# Side-chain replacements in a minibinder for a sugar phosphotransferase

The target is protein-N(Pi)-phosphohistidine--sugar phosphotransferase from Lactobacillales, or possibly one domain of it.

Target sequence: MPARILVACGNGIATSTVVASKIRSFMEDKGLPVDTTQTKLMEVPGKVEGFDLLVTTGEFDGKTHGVPYVKGMPILTGIGADNTFNEIYKIIKEKEG

Starting binder sequence: SNEYGVSEKEMREILKKYGGAIRNFRKNFLTIARLDGKDALDEIDEIFSEMRKYIAALGPKHLFLNLLVDEIRAEVDRVIKELQ

In silico complex, binder last:
């Protein structure tokens, strides 16, 4: 089963769609395709358990239930995006092995 | 030189380093504006504020990049208005 990434953004559906699409494309190109689920930041504590990674673009200070957390703002701004993608890859790769 | 204290050469170097990121930022937010329209405005405000904070943290010679961010915001606003 592919790793499962929860992508959480504020009110915008398109924001989480852009972030999720870029993550899927990057991971597919690295040979480690993932599944993404989109949600709103306020829903994260109730949904995050069972995912392999949480990525947000807004501030999130709630419970992650031990799920690793990466800030996805650089994916949207473009500044520092490579480092963010590489961090995501590292986390997902470590779960594989 | 100009009100930002940046030579033409320095400006070219900064644009060389950050121009790609700014082009991606523009592409991302035009896409968001087209898909969500006015429903994205609060999040657009927040993320543009974060981009301006990042530019400020780069240093005073980078502040002219906010002219590009301002232009992008105007494009985004026009797209949203045209969808109404």
């Amino acid at each position: 089963m592919p790793a499962r990434i929860l992508v959480a953004c504020g009110n915008g559906i398109a924001t989480s769609t852009v972030v999720a699409s870029k993550i899927r494309s990057f991971m597919e190109d690295k040979g480690l395709p993932v599944d993404t689920t989109q949600t709103k930041l306020m829903e994260v504590p109730g949904k995050v358990e069972g995912f392999d990674l949480l990525v947000t673009t807004g501030e999130f200070d709630g419970k992650t239930h031990g799920v690793p957390y990466v800030k996805g703002m650089p994916i949207l701004t473009g500044i520092g995006a490579d480092n963010t993608f590489n961090e995501i890859y590292k986390i997902i790769k470590e779960k594989e092995g | 030189s100009n009100e930002y204290g940046v030579s033409e050469k320095e400006m070219r170097e900064i644009l060389k380093k950050y121009g790609g990121a700014i082009r991606n930022f523009r592409k991302n937010f035009l896409t968001i504006a087209r898909l969500d329209g006015k429903d994205a405005l609060d999040e657009i405000d927040e993320i543009f504020s974060e981009m301006r904070k990042y530019i400020a943290a780069l240093g005073p010679k980078h502040l002219f990049l906010n002219l590009l961010v301002d232009e992008i915001r105007a494009e985004v606003d026009r797209v949203i208005k045209e969808l109404q």

Every structure and outcome here is a computational prediction, and none comes from a laboratory measurement.

1. Phenylalanine in place of Ile22, in the binder's first helix, scores about level with the starting design. Isoleucine has no lasting contact with the target, and the larger ring only grazes the target's Ile79, which seems too little to matter. The starting design remains the template, the best design so far and the one on which the next variant is built.

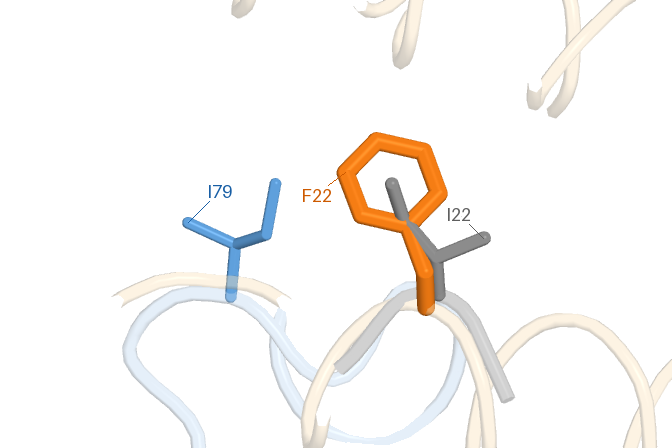
Phenylalanine in place of Ile22 near the target's Ile79, with the old side chain in gray, the new one in orange and the target in blue. Throughout, dashed lines are the polar contacts of just the one model drawn; some don't hold up in repeat predictions, and the text doesn't count them.

2. Leucine in place of Ile32, together with valine in place of Glu43, scores far below the template. Ile32, in the first helix, rests against the target's Ala14, Thr15 and Val18. Glu43, in the second, hydrogen-bonds to the target's Thr15 and the backbone of its Gly10. Valine's side chain cannot form such bonds, and leucine branches differently from isoleucine, but the variant has no reliably predicted position on the target, and neither replacement can be blamed alone.

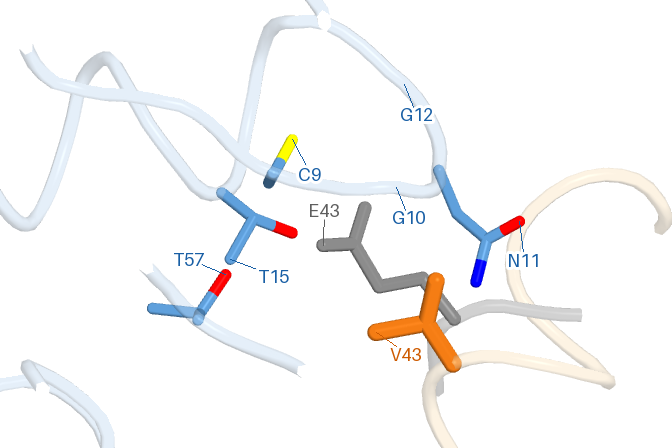
Valine in place of Glu43, with the target's Gly10, Thr15 and Thr57.

3. With glutamine in place of Tyr54, in the second helix, the variant scores far above the template. Tyrosine leans on the target's Ile79. Glutamine keeps that contact and also reaches the target's Thr77, forming a hydrogen bond with it. A slim, flexible side chain with a polar tip probably suits this pairing of a hydrocarbon and a hydroxyl better than a rigid ring does. This variant becomes the template.

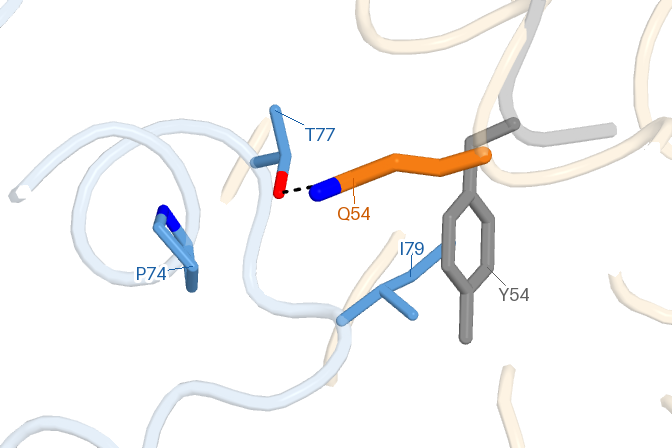
Glutamine in place of Tyr54, beside the target's Pro74, Thr77 and Ile79.

4. Glycine in place of Glu43 and tyrosine in place of Met51, both in the second helix, together score far below the template. Glycine gives up hydrogen bonds to the target's Gly10 backbone, Thr15 and Thr57. Tyrosine keeps methionine's contacts with the target's Thr77 and Ile79 and adds a bond to the Thr77 backbone. Elsewhere, the target's Leu76 loses a backbone hydrogen bond from the binder's Asn28 and a contact with its Phe29. This variant alone cannot divide the cost between the replacements.

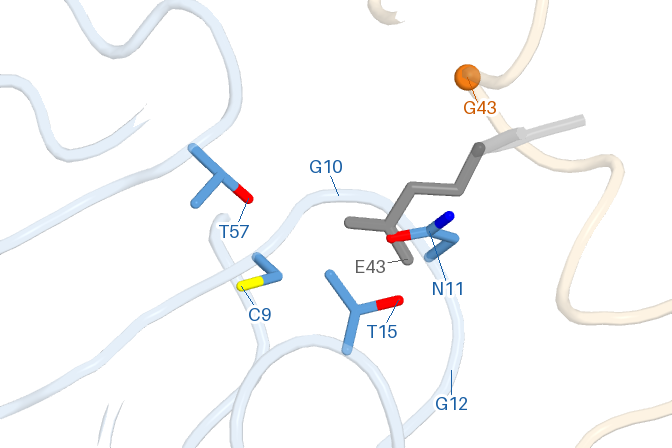
Glycine in place of Glu43, with the target's Gly10, Thr15 and Thr57.

5. Leucine in place of Asp36, in the first helix, scores below the template. Aspartate lies against the target's Gly12 and Ala14 and hydrogen-bonds to the backbone of Ile13 and Ala14, while leucine keeps only the Ala14 contact. The binder's Glu43 rearranges its bonds and its Glu46 gains one to the target's Asn11, but binder residues Phe29 and Leu35 lose contacts. A bulky nonpolar group may fit poorly against this stretch of target backbone.

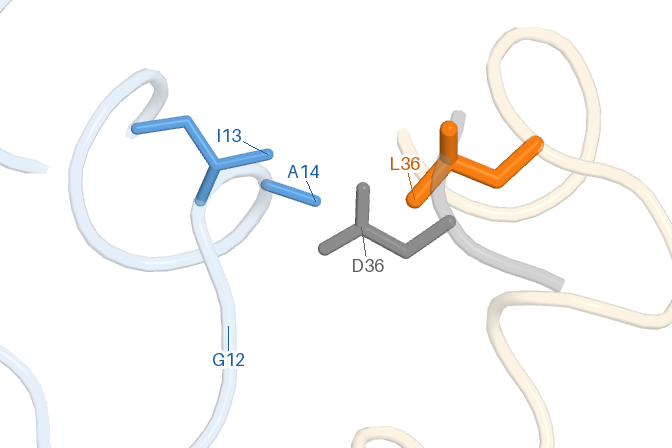
Leucine in place of Asp36, next to the target's Gly12, Ile13 and Ala14.

6. Threonine in place of Ala21, in the first helix, scores about the same as the template. Alanine touches the target's loop residues Gly78 and Ile79, whereas threonine meets only Gly78. The larger, more polar side chain brings no evident benefit, and alanine stays.

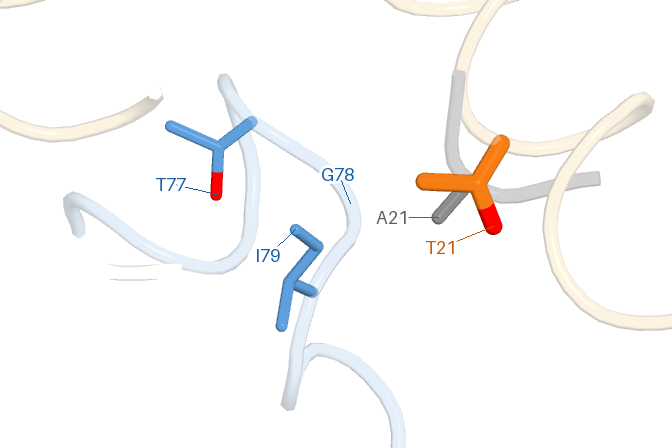
Threonine in place of Ala21, near the target's Thr77, Gly78 and Ile79.

7. On its own, glycine in place of Glu43 scores below the template. The hydrogen bonds to the target's Gly10 backbone, Thr15 and Thr57 disappear, leaving a faint contact with its Asn11, and the binder's Asp36 no longer rests on the target's Gly12. The acidic group appears to be a useful anchor. The drop is smaller than in variant 4, which suggests that Tyr51 adds a cost of its own there.

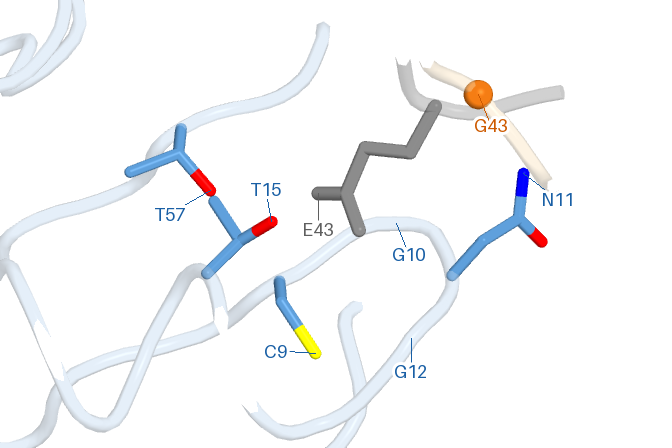
Glycine in place of Glu43, with the target's Gly10, Asn11, Thr15 and Thr57.

8. A variant with valine in place of Ile32 scores below the template. One carbon shorter, valine still meets the target's Ala14 and Thr15 but falls short of Val18. The binder's Phe29 picks up a contact with the target's Thr15 without making up the difference. Isoleucine's extra reach probably helps cover this largely nonpolar face of the target helix.

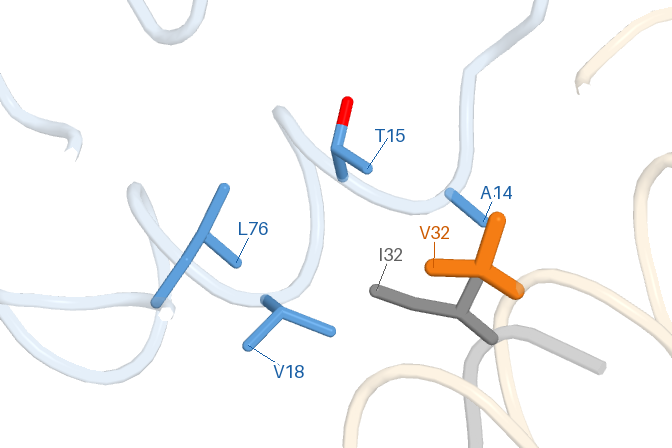
Valine in place of Ile32, beside the target's Ala14, Thr15, Val18 and Leu76.

9. Proline in place of Asp42, in the second helix, scores roughly even with the template. Aspartate only brushes the target's Asn11, and proline has no consistent partner, so little changes at the interface. Proline often disrupts helices, yet no clear penalty appears here. The template keeps aspartate.

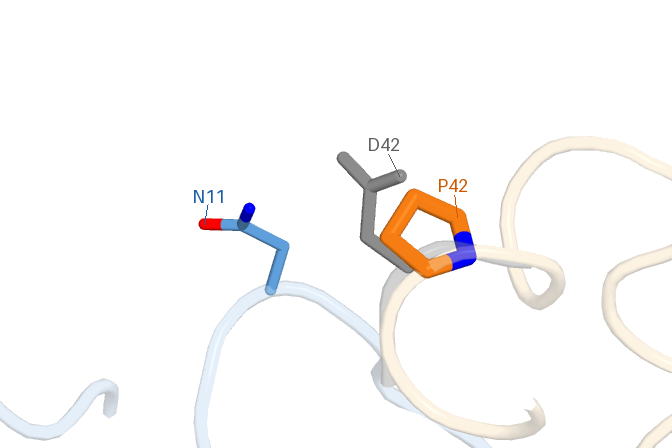
Proline in place of Asp42, near the target's Asn11.

10. With tryptophan in place of Gln54, the design scores far below the template. Glutamine hydrogen-bonds to the target's Thr77 and lies against both Thr77 and Ile79. The variant cannot be placed on the target with confidence, so its contacts are unknown. Since tyrosine also does much worse than glutamine, large aromatic rings seem ill suited to this position.

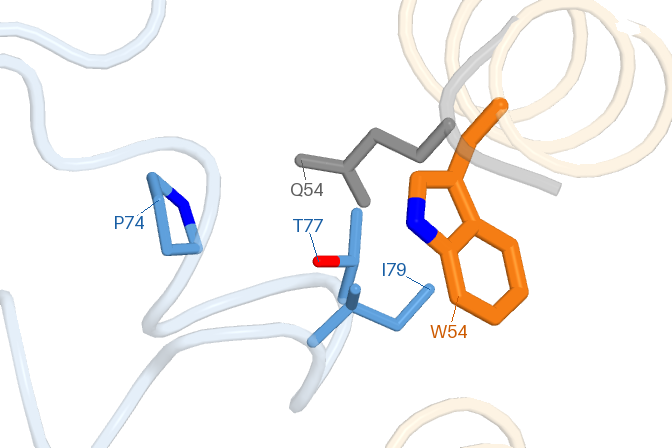
Tryptophan in place of Gln54, with the target's Pro74, Thr77 and Ile79.

11. Lysine in place of Phe25, in the first helix, scores far below the template. Phenylalanine sits against the target's Thr77, while the lysine variant yields no dependable model of the complex. One possible reason is the cost of burying a positive charge beside the uncharged target segment around Leu76 and Thr77, though there are no new contacts to confirm it.

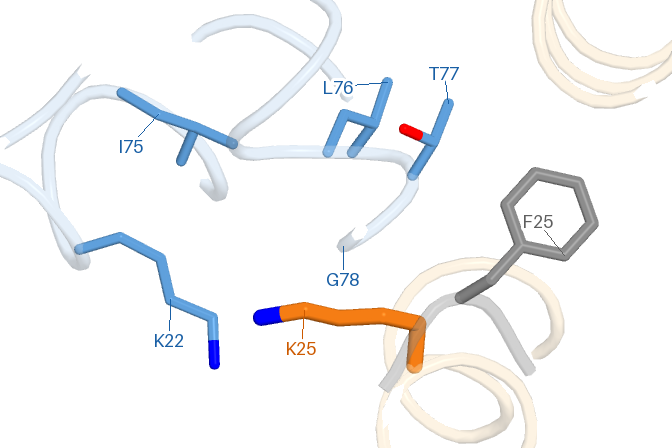
Lysine in place of Phe25, with the target's Lys22, Leu76 and Thr77.

12. Leucine in place of Met51 scores below the template. Both side chains touch the target's Thr77 and Ile79, and the binder's Glu43 and Gln54 even gain hydrogen bonds to the target backbone, at Gly12 and Ile79 respectively. The contacts do not explain the drop. Methionine's unbranched, flexible chain may simply follow the surface more closely.

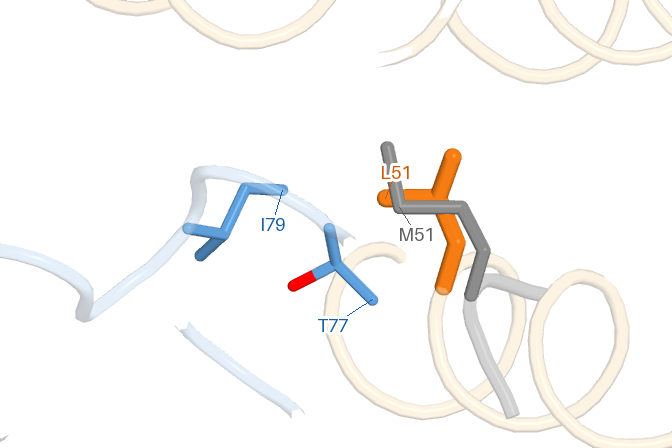
Leucine in place of Met51, beside the target's Thr77 and Ile79.

13. Glycine in place of Asp36 scores above the template. It gives up aspartate's hydrogen bonds to the target's Ile13 and Ala14 backbone and only skims Ala14. Elsewhere, the binder's Thr31 now meets the target's Val18, its Leu35 reaches the target's Thr17, and its Glu43 bonds to the target's Gly12 backbone. Glu43 and Gln54 lose some packing, against the target's Thr15 and Ile79 respectively. Removing the side chain may let the first helix settle more snugly, which would also fit the poorer result with leucine. This variant becomes the template, carrying Gly36 and Gln54.

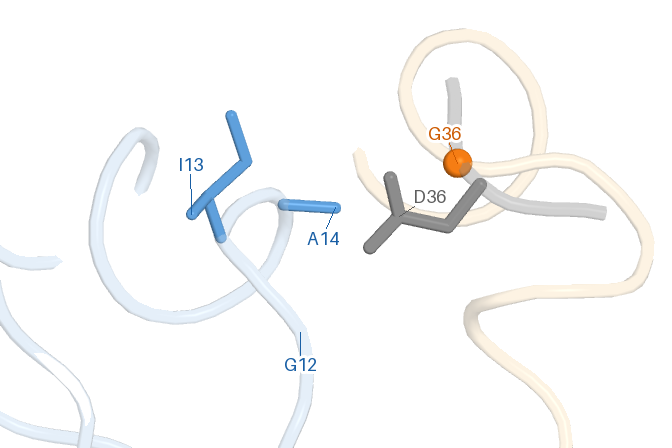
Glycine in place of Asp36, next to the target's Gly12, Ile13 and Ala14.

14. Threonine in place of Met51 scores far below the new template. Methionine spans the target's Thr77 and Ile79, but threonine hardly reaches Thr77. Ile79 also loses its contact with the binder's Ala21, although it regains one with Gln54. A short polar side chain probably leaves this patch poorly covered.

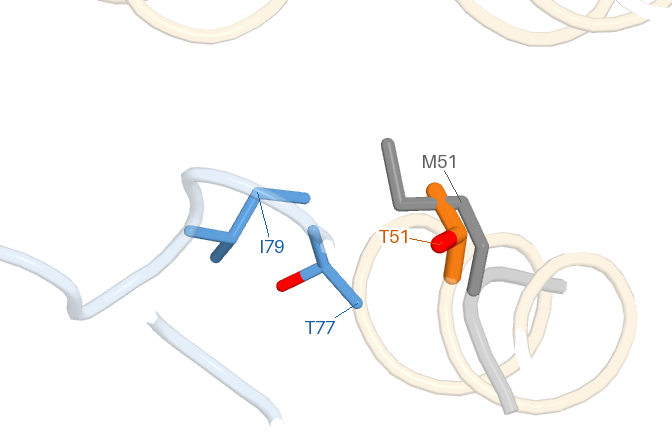
Threonine in place of Met51, with the target's Thr77 and Ile79.

15. Leucine in place of Met51, now alongside Gly36, scores far below the template. Leucine again keeps the contacts with the target's Thr77 and Ile79, and the binder's Gln54 regains Ile79, so the contacts offer no explanation. The penalty is larger than in variant 12, a reminder that the cost of a replacement can depend on the rest of the design.

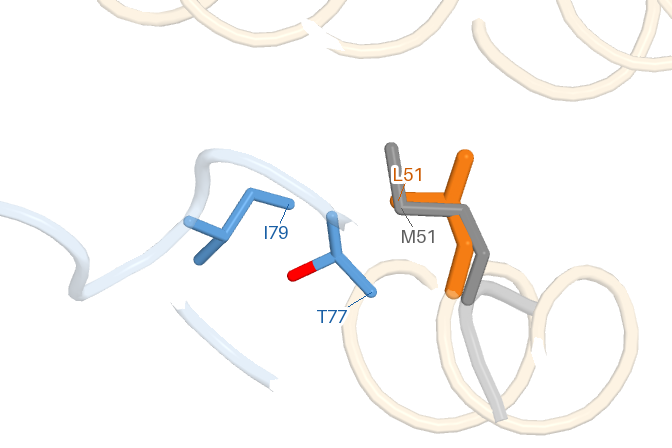
Leucine in place of Met51, near the target's Thr77 and Ile79.

16. With histidine in place of Glu43, the variant scores far below the template. Here glutamate lies along the target's Gly10 and Gly12 and hydrogen-bonds to the Gly12 backbone and to Thr15. Histidine bonds to the backbone of the target's Asn11 and Gly12 but loses Thr15. A negatively charged carboxylate likely suits this cluster of backbone amides and a hydroxyl better than a mostly neutral ring.

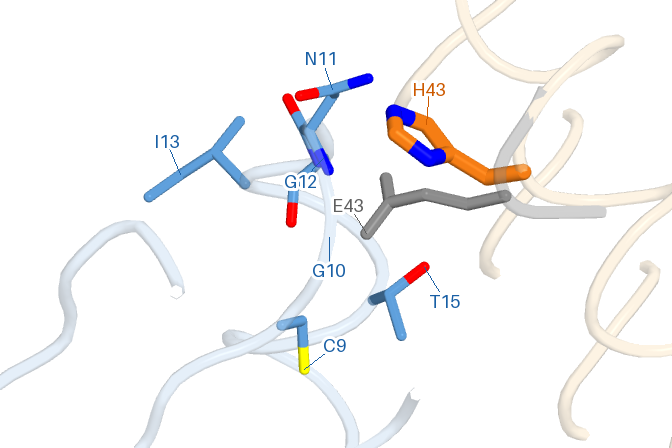
Histidine in place of Glu43, with the target's Gly10, Asn11, Gly12 and Thr15.

17. Glycine in place of Phe25, together with aspartate in place of Glu43, scores above the template. Glycine trades the ring's contact with the target's Thr77 for light touches along Leu76, Thr77 and Gly78. Aspartate keeps the charge and the hydrogen bonds to the target's Gly12 backbone and Thr15, and rests against Asn11. The binder's Ile22, Asn28 and Glu50 gain contacts with the target's Ile79, Leu76 and Thr77, respectively. Smaller side chains may let both helices draw closer, but neither replacement can be credited separately. Both pass into the template.

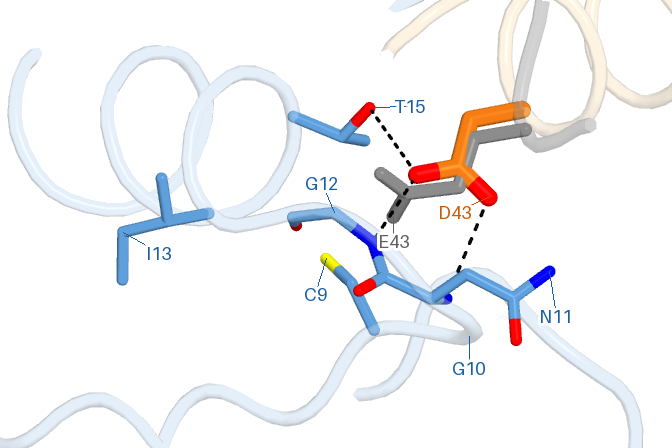
Aspartate in place of Glu43, with the target's Asn11, Gly12 and Thr15.

18. Isoleucine in place of Leu35, in the first helix, scores about level with the template. Leucine touches the target's Ala14 and Thr17, and isoleucine keeps only Ala14, so the Thr17 contact seems to count for little by itself. Leucine stays.

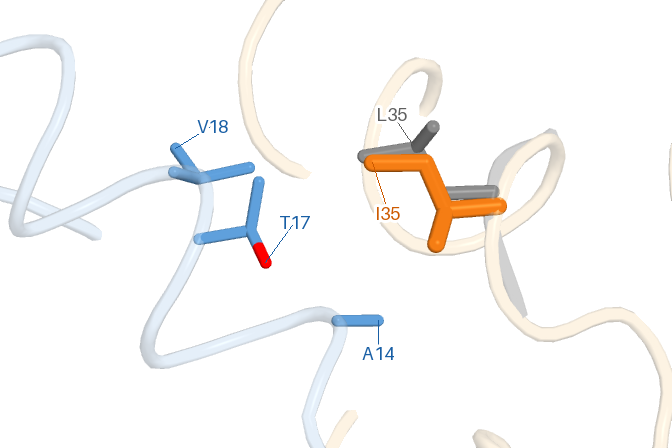
Isoleucine in place of Leu35, beside the target's Ala14, Thr17 and Val18.

19. Valine in place of Glu50, in the second helix, scores much the same as the template. Both side chains lie against the target's Met73 and Thr77, which suggests that glutamate contributes through its carbon chain more than its charge. The template is unchanged.

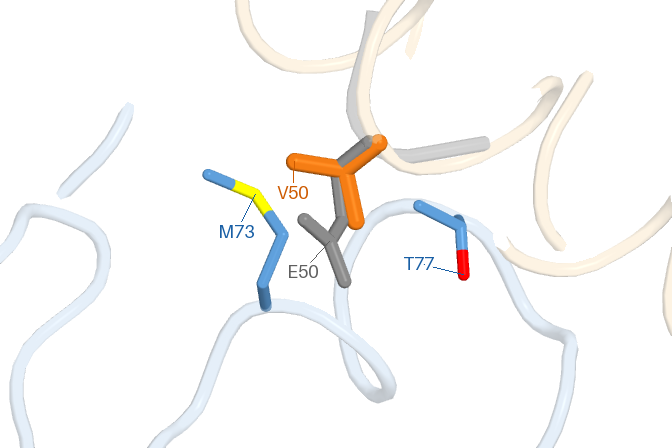
Valine in place of Glu50, near the target's Met73 and Thr77.

The best design overall is variant 17, with glycine in place of Phe25, glycine in place of Asp36, aspartate in place of Glu43 and glutamine in place of Tyr54. It scores far above the starting design, and its interface is predicted with confidence.

Final binder sequence: SNEYGVSEKEMREILKKYGGAIRNGRKNFLTIARLGGKDALDDIDEIFSEMRKQIAALGPKHLFLNLLVDEIRAEVDRVIKELQ

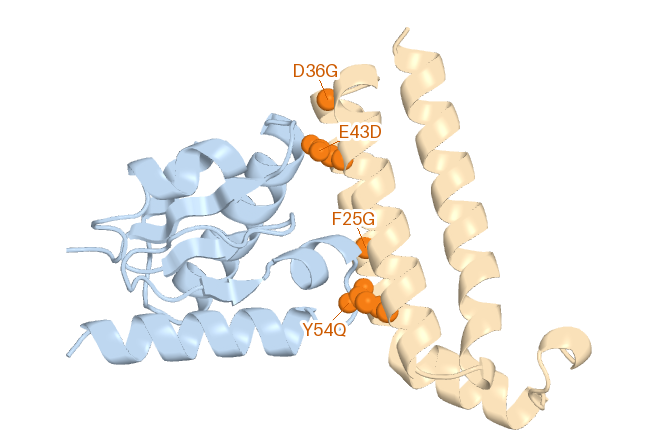
The whole final complex, with the target in pale blue, the binder in pale orange and the side chains that differ from the start as orange spheres.

The predictions favor a binder whose first two helices combine nonpolar coverage with well-placed polar groups. At the target's Thr77 and Ile79, they prefer long, flexible side chains: methionine at binder position 51 and a hydrogen-bonding glutamine at 54. At the target's Gly12 and Thr15, they prefer an acidic residue at binder position 43, aspartate in the best design. Isoleucine at binder position 32 covers the target's Ala14, Thr15 and Val18. The binder's Asn28 bonds to the target's Lys22 and the backbone of Ile75 and Leu76, and the binder's Ile47 lies against the target's Met73, Leu76 and Thr77, though neither position is varied here.

The predictions also favor leaving room, with glycine at binder position 36 and, at least alongside Asp43, at 25. Binder positions 21, 22, 35, 42 and 50 each tolerate the one replacement tried. The choices to avoid, for predicted binding, are large aromatic rings at 54, leucine, threonine and probably tyrosine at 51, loss of the acid at 43, the shorter valine at 32, leucine at 36 and lysine at 25.